# Shaping a minibinder for a Halobacillus 2'-5' RNA ligase family protein

The starting design is a 65-residue minibinder that lays two helices against its target, a 2'-5' RNA ligase family protein from Halobacillus.

Target sequence: MSRTVGVATLLSGEEKLEVLTYWNMFEIDFNSTGVQSFDSPNFGYQGGTCEDAASLKKDLEQLWAAHPSFEVNVDGFGYFEEPSPVVYLKIEKNERLAALHKDVHQLLEQHCENLFALYAPDQWVPHITLAMGDISPEDIQIFKKEYHNHAPAFTQKVDHLALVEFKKDGRVELL

Starting binder: SIRQLRKLYSMYNRDRGIYADTEELLAQAIGDGDADATSKSQKKLVLFQAYIDYLAQAIEEEKAQ

Computed backbone of the complex, before any changes:
């Protein structure tokens, strides 16, 4: 049975809590909870429709074993307008992150169909989502006015890859 | 480490700034008689205080190492 899956790195510690603080703030101010379909803060590399998630998970573990841990800089707010409004934290794409992303993309091409077009190597904008699915352009303007002077900046360790499933009820489950 | 302490202080100072701005929004909302904005600001102060407390604890633990 085919499953929609994604590959991500999960946040932990103070970085996770900072992002969760924004997730909760968007709920308080804008009744925006779309991002909470994910169990925890993360950033994604690619996804698609997979017939054998167990085989993919095994190969993903082997792929990660060949990559040493590294850090990325997370710095400031970013915004997508298309296909729908998103508020996010920007991740600076360094050479190590680009190489990892390329390898993950190639692995998913071997295991999956219907890969996420915006996560292809020439389209990918690495990011940590703060709000999505139920935020308006007007809400984003209010957010900008209130928070522009407080944009987060921190180093984020990349020390694992996680496989998730996008469930039909809208939840995202760690596999 | 000194890198970890600098990161924690940077996060702490940013959240303190958000807290201060939210206090100003609360005062404005009360003065305007805006019950909805007052409630939102009160909830946000609780939220940001919890993260400030976490960061303060993390800073003290890092200094002890």
């Amino acid at each position: 049975m085919s499953r929609t899956v994604g590959v991500a790195t999960l946040l932990s510690g103070e970085e996770k809590l900072e992002v969760l603080t924004y997730w909760n703030m968007f709920e308080i101010d804008f009744n925006s909870t779309g991002v909470q379909s994910f169990d925890s803060p993360n950033f994604g590399y690619q996804g698609g429709t997979c017939e054998d998630a167990a085989s993919l998970k095994k190969d993903l573990e082997q792929l990660w074993a060949a990559h040493p841990s590294f850090e990325v800089n997370v710095d400031g707010f970013g915004y997508f307008e298309e296909p729908s409004p998103v508020v996010y934290l920007k991740i600076e794409k360094n050479e190590r992150l680009a190489a990892l992303h390329k390898d993950v993309h190639q692995l998913l091409e071997q295991h999956c169909e219907n890969l996420f077009a915006l996560y292809a190597p020439d389209q990918w904008v690495p990011h940590i989502t703060l709000a999505m699915g139920d935020i308006s352009p007007e809400d984003i303007q209010i957010f900008k006015k209130e928070y522009h002077n407080h944009a987060p900046a921190f180093t984020q360790k990349v020390d694992h890859l996680a496989l998730v499933e996008f469930k039909k009820d809208g939840r995202v489950e760690l596999l | 480490s000194i890198r970890q302490l600098r990161k924690l202080y940077s996060m702490y100072n940013r959240d303190r700034g958000i807290y201060a701005d939210t206090e100003e929004l609360l005062a404005q909302a009360i003065g305007d008689g805006d019950a909805d904005a007052t409630s939102k600001s009160q909830k946000k102060l609780v939220l940001f205080q919890a993260y400030i407390d976490y960061l303060a604890q993390a800073i003290e633990e890092e200094k002890a190492q």

Binder helix 1 runs past the target's E71, E14 and E15 and along its stretch from H150 to F154. Binder helix 2 follows the target helix spanning E14 to D29 and also reaches the target's E146 and Y147.

Every complex here is a computed model, and every binding outcome is a prediction rather than a measurement. Each round changes the binder in the best design so far and is compared with that design.

## Round 1: L8→W and R14→Y

Q: In helix 1, L8 rests against target E14, while R14 lies on target P152 and A153, hydrogen-bonding to the A153 backbone. What do aromatics do here?

A: They are predicted to destabilize the complex greatly. W8 hydrogen-bonds to target E14, and Y14 to target Y22, but the backbone bond disappears, as does binder K7's salt bridge to target E14. The rings may displace more useful contacts than they add.

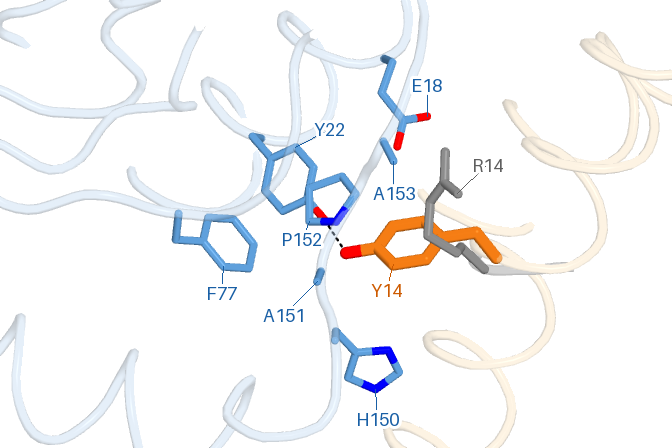
R14→Y near target Y22 and H150 to A153, with the old side chain gray, the new one orange and target residues blue. Only one of the repeated predictions is pictured each time, with dashes for its possible hydrogen bonds; the text counts only contacts that most of the models share.

## Round 2: K7→Q and K43→F

Q: K7 in helix 1 forms salt bridges with target E14 and E15 and touches F154. K43 in helix 2 leans on target I28. What follows when both become neutral?

A: A large destabilization is predicted, and the model cannot place the binder reliably. Losing positive charge beside an acidic surface is a plausible cause.

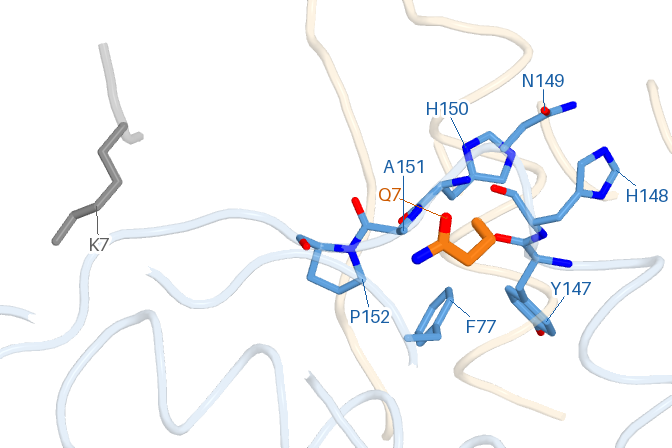
K7→Q, with the variant laid onto the earlier pose, near target F77 and Y147 to P152.

## Round 3: R3→Y and Y51→L

Q: R3 in helix 1 pairs with target E71. Y51 in helix 2 covers target L17 and E18 and hydrogen-bonds to the E14 backbone. How do tyrosine and leucine fare in their places?

A: The pair is predicted to destabilize the complex severely. Y3 finds no lasting partner, and L51 touches target T21 instead. Binder L5 now meets target E14, but binder Q4 and K7 lose their polar links, suggesting that the helices shift.

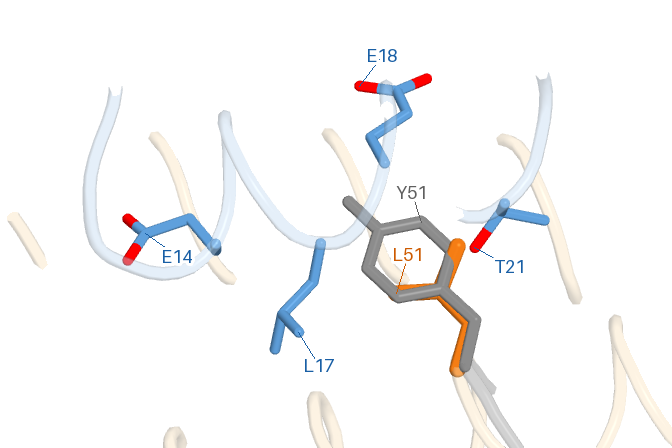
Y51→L beside target E14, L17, E18 and T21.

## Round 4: L8→A and F48→R

Q: L8 contacts target E14, and F48 in helix 2 sits on target T21. What if one shrinks and the other gains a charge?

A: The prediction is a sharply destabilized complex with no dependable binding geometry. Both changes remove hydrophobic surface, which may be the reason.

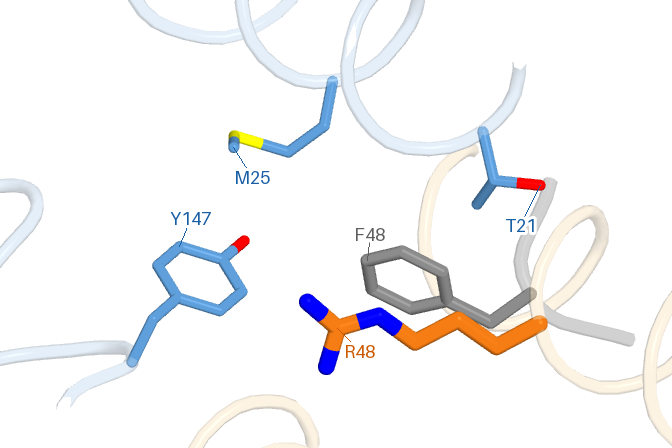
F48→R, with the variant laid onto the earlier pose, near target T21, M25 and Y147.

## Round 5: L8→M and M11→H

Q: L8 and M11 both touch target E14, and M11 also reaches target E15 and F154. What do methionine at 8 and histidine at 11 bring?

A: They are predicted to destabilize the complex heavily. M8 only grazes target E14, and H11 keeps just target F154. Binder R3 and K7 lose their salt bridges to target E71 and E14, respectively. Looser packing may unsettle this end of helix 1.

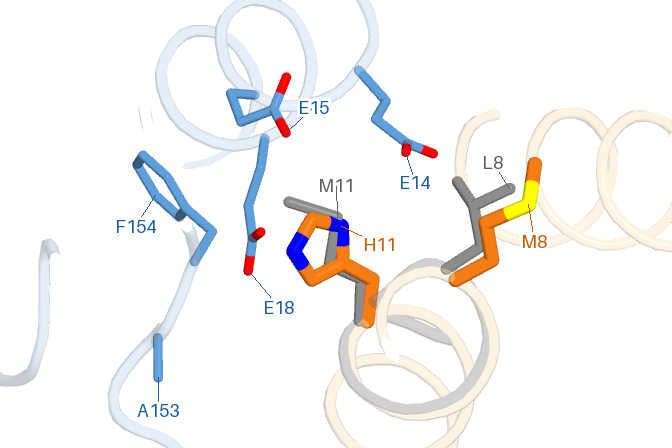
M11→H and L8→M beside target E14, E15, E18 and F154.

## Round 6: K44→H

Q: From helix 2, K44 touches target I28, forms salt bridges with D29 and E146, and hydrogen-bonds to Y147. What does histidine do here?

A: This single change is predicted to destabilize the complex greatly, leaving the binder's position uncertain. Histidine is shorter and mostly uncharged, so it probably cannot link the two acids.

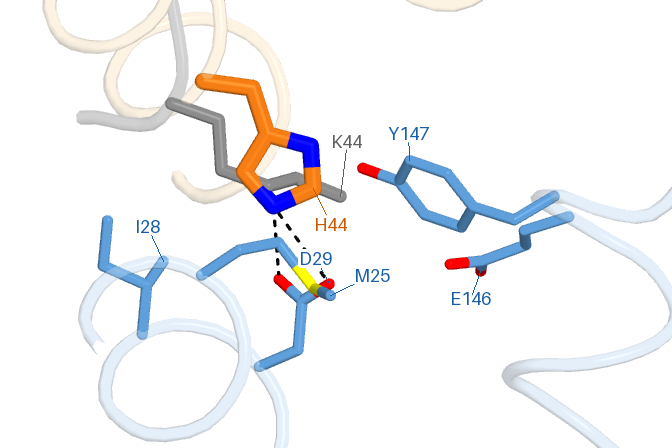
K44→H near target I28, D29, E146 and Y147.

## Round 7: Q4→D and L25→I

Q: In helix 1, Q4 hydrogen-bonds to target E14, and L25 just brushes target E146. What comes of aspartate and isoleucine?

A: Together they are predicted to destabilize the complex. I25 settles against target E146, but D4 makes no lasting contact, and binder K7 loses its salt bridge to target E14. That glutamate may repel the new acid.

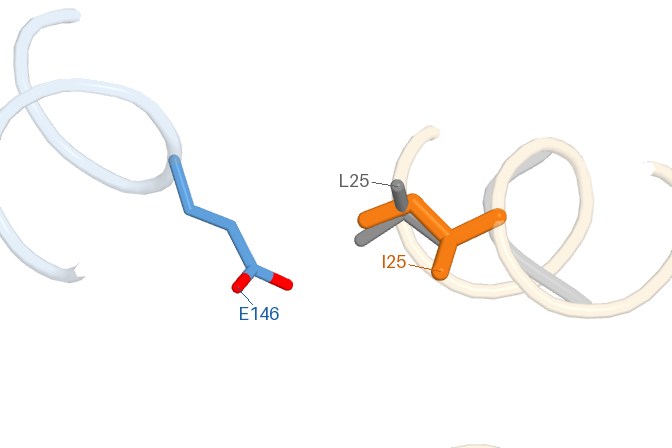
L25→I beside target E146.

## Round 8: L47→F

Q: L47 in helix 2 nestles among target T21, N24, M25 and I28. What is the effect of a larger hydrophobic side chain?

A: Strong destabilization is predicted. F47 retains only target T21 and N24. Binder Y51 picks up target T21, but binder K43 leaves target I28 and binder K7 loses its bridge to target E14. The flat ring seems to fit less well than branched leucine.

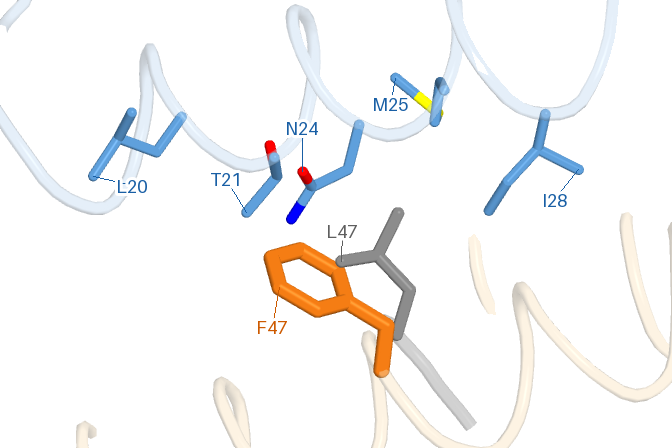
L47→F among target T21, N24, M25 and I28.

## Round 9: Q4→R and R16→Q

Q: Q4 hydrogen-bonds to target E14, while R16, also in helix 1, has no regular target partner. What happens when they trade identities?

A: The swap is predicted to stabilize the complex, and both changes carry forward. R4 forms a salt bridge with target E14, while Q16 stays out of contact. The charge pair is the likelier cause, though neither change is tested alone.

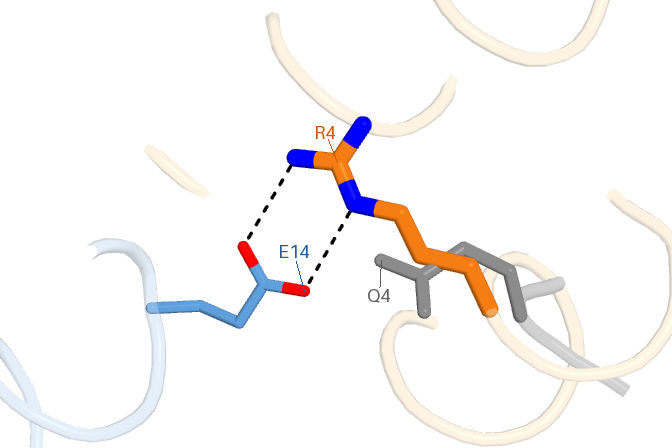
Q4→R beside target E14.

## Round 10: R3→Y and K44→H

Q: R3 pairs with target E71, and K44 links target D29, E146 and Y147. How do these changes behave with R4 present?

A: They are predicted to destabilize the complex markedly. Y3 has no partner, and H44 holds only target I28 and a hydrogen bond to D29. Binder F48 gains target M25, but helix 1 loses contacts with target H150 and F154. Three lost salt bridges probably account for much of the effect.

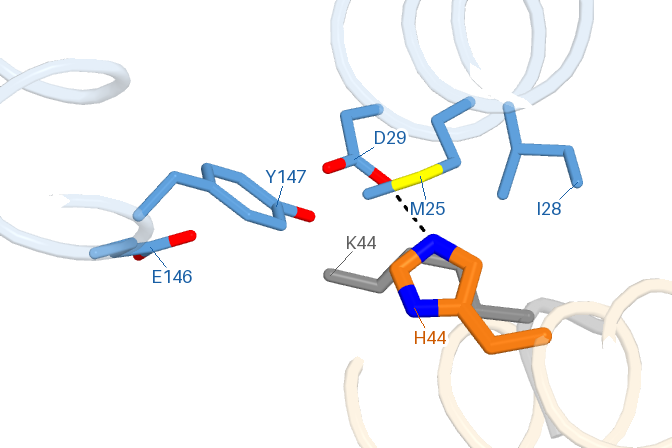
K44→H among target M25, I28, D29, E146 and Y147.

## Round 11: R3→K and A35→E

Q: R3 forms a salt bridge with target E71, and A35 in helix 2 makes no consistent target contact. What do lysine and glutamate do?

A: The prediction is that they stabilize the complex, so both join the best design so far. K3 keeps the salt bridge, and E35 remains off the interface. The contacts do not explain the gain.

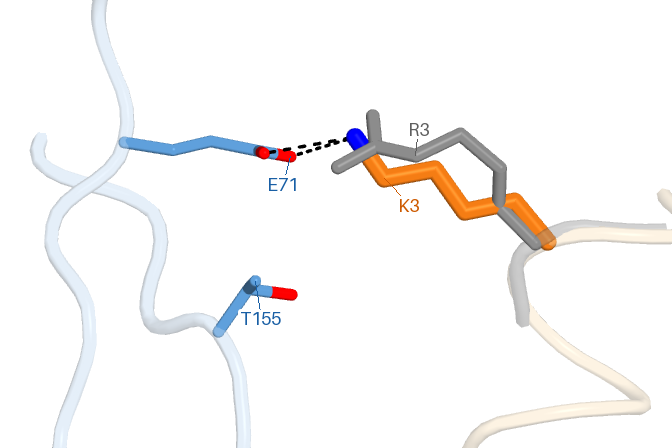
R3→K near target E71 and T155.

## Round 12: R14→M and F48→H

Q: Binder R14 now pairs with target E18, touches H150 and P152, and bonds to the A153 backbone. Binder F48 lies on target T21 and Y147. How do methionine and histidine compare?

A: A much destabilized complex is predicted. M14 keeps only target H150, and H48 scarcely reaches target T21. Methionine cannot supply arginine's polar bonds, and histidine offers less nonpolar surface, so either could contribute.

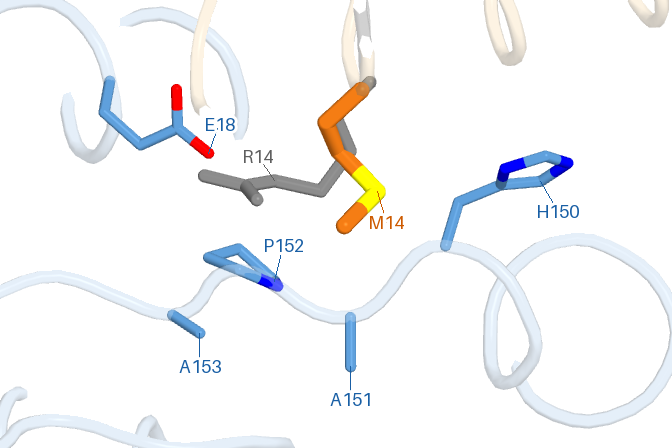
R14→M near target E18 and H150 to A153.

## Round 13: I2→L

Q: I2, at the start of helix 1, has no regular contact with the target. Does leucine make a difference?

A: Predicted stability is essentially unchanged, and I2 stays. L2 is also out of contact, as fits a conservative swap away from the interface.

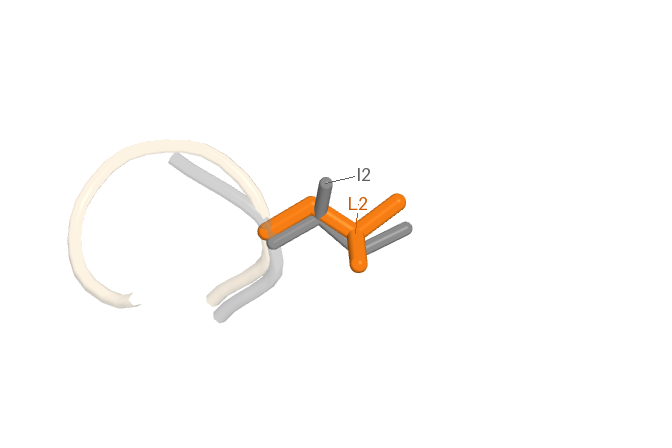
I2→L, with no target residue close enough to draw.

## Round 14: D15→W

Q: D15 in helix 1 has no lasting target partner. What does tryptophan do in its place?

A: It is predicted to stabilize the complex and is kept. W15 lies across target E18, T21 and Y22 and hydrogen-bonds to E18. Binder K44 and F48 gain target M25, although F48 leaves target Y147. The ring probably fills unused space while removing a negative charge near a glutamate.

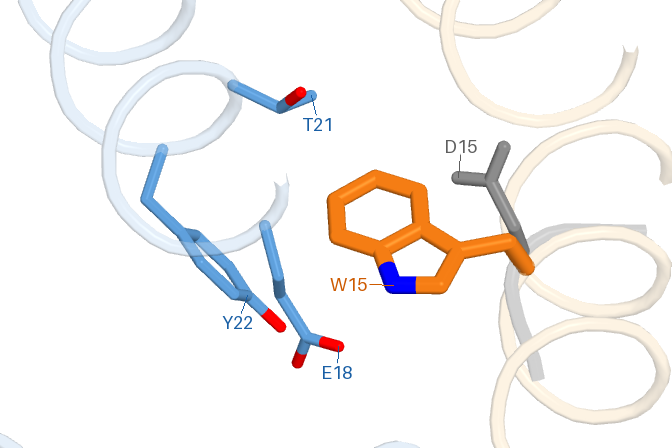
D15→W beside target E18, T21 and Y22.

## Round 15: R4→E and W15→R

Q: R4 pairs with target E14, and W15 covers target E18, T21 and Y22. What results from an acid at 4 and a base at 15?

A: The combination is predicted to destabilize the complex. E4 faces the like charge of target E14. R15 forms a salt bridge with target E18 but gives up the ring's packing. Binder Y51 gains contacts, while binder K44 loses its bond to target Y147. Repulsion and lost packing may outweigh the new bridge.

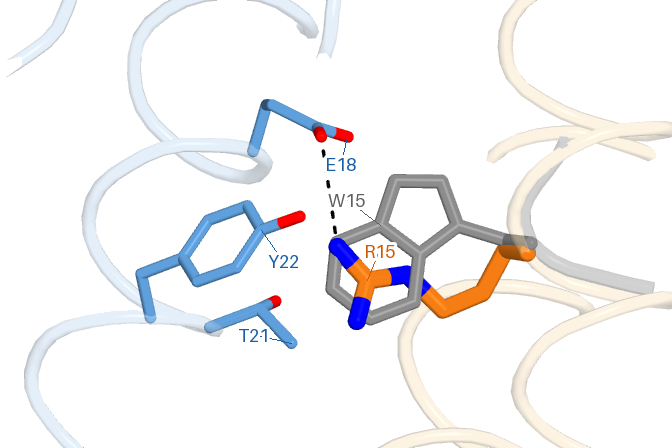
W15→R beside target E18, T21 and Y22.

## Round 16: W15→H and L47→Y

Q: W15 spans target E18, T21 and Y22, while L47 contacts target T21, N24, M25 and I28. How do these other rings fare?

A: The models predict that they destabilize the complex substantially. H15 touches only target E18, and Y47 only target N24. Binder Y51 gains target T21, but contacts with target M25, E146 and Y147 drop away. Histidine seems too small, and tyrosine, like phenylalanine earlier, the wrong shape.

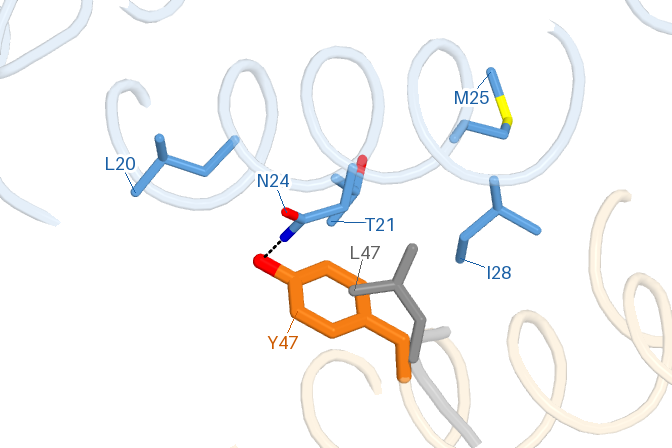
L47→Y near target T21, N24, M25 and I28.

## Round 17: R4→Q and L25→R

Q: R4 pairs with target E14, and binder L25 rests on target E146. What if the positive charge moves from 4 to 25?

A: Little change in stability is predicted, and neither change is adopted. Q4 hydrogen-bonds to target E14, and R25 gains a salt bridge with target E146. Binder K7 and M11 each lose a packing contact. One bridge may offset the other.

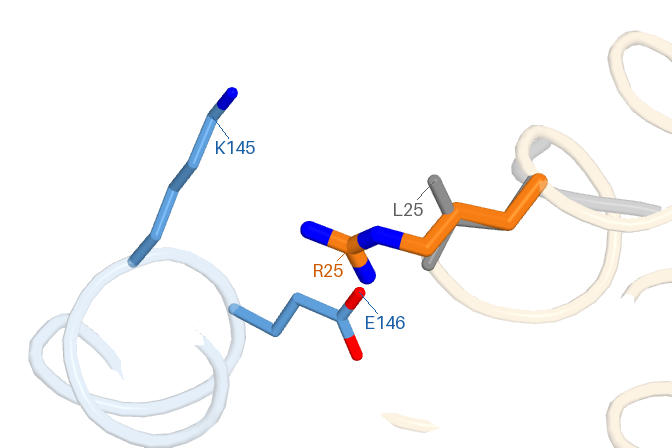
L25→R near target K145 and E146.

## Round 18: K40→F and Y54→F

Q: In helix 2, K40 touches target I28 and D29 and bonds to the D29 backbone, while Y54 lies on target E14 and L17. What do two phenylalanines do?

A: The complex is predicted to be about as stable as before, so K40 and Y54 remain. F40 keeps only target I28, and binder L25 and K44 each lose a contact. F54 preserves tyrosine's packing, suggesting that the hydroxyl matters little.

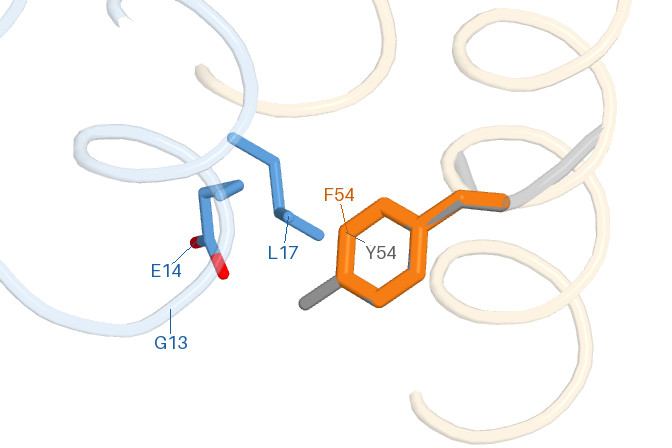
Y54→F near target G13, E14 and L17.

## The final design

The best design overall emerges from round 14 and carries R3→K, Q4→R, D15→W, R16→Q and A35→E. It is predicted to form a far more stable complex than the starting design, with a confidently modeled interface.

Final binder: SIKRLRKLYSMYNRWQGIYADTEELLAQAIGDGDEDATSKSQKKLVLFQAYIDYLAQAIEEEKAQ

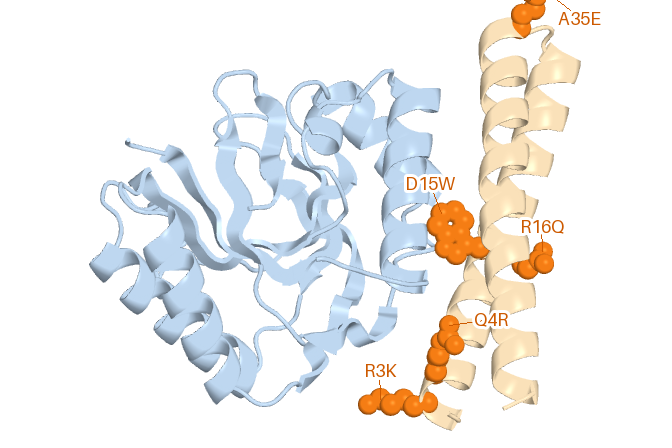
The whole final complex, with the target pale blue, the binder pale orange and side chains that differ from the start as orange spheres.

## What this target wants

The predictions favor positive side chains facing the target's acids: binder K3 at target E71, R4 at E14, K7 at E15, R14 at E18, and especially K44 between D29 and E146.

They also favor closely fitted packing. Binder W15 covers target E18, T21 and Y22, and binder L47 fits among target T21, N24, M25 and I28. Binder L8, M11, F48 and Y51 look worth keeping, although they are only ever changed in pairs. Binder positions 2, 40 and 54 appear more forgiving.

The models argue against acids at binder position 4, histidine at 44, aromatic rings at 47, and smaller replacements for W15. A new hydrogen bond or salt bridge is not enough when the surrounding fit is lost.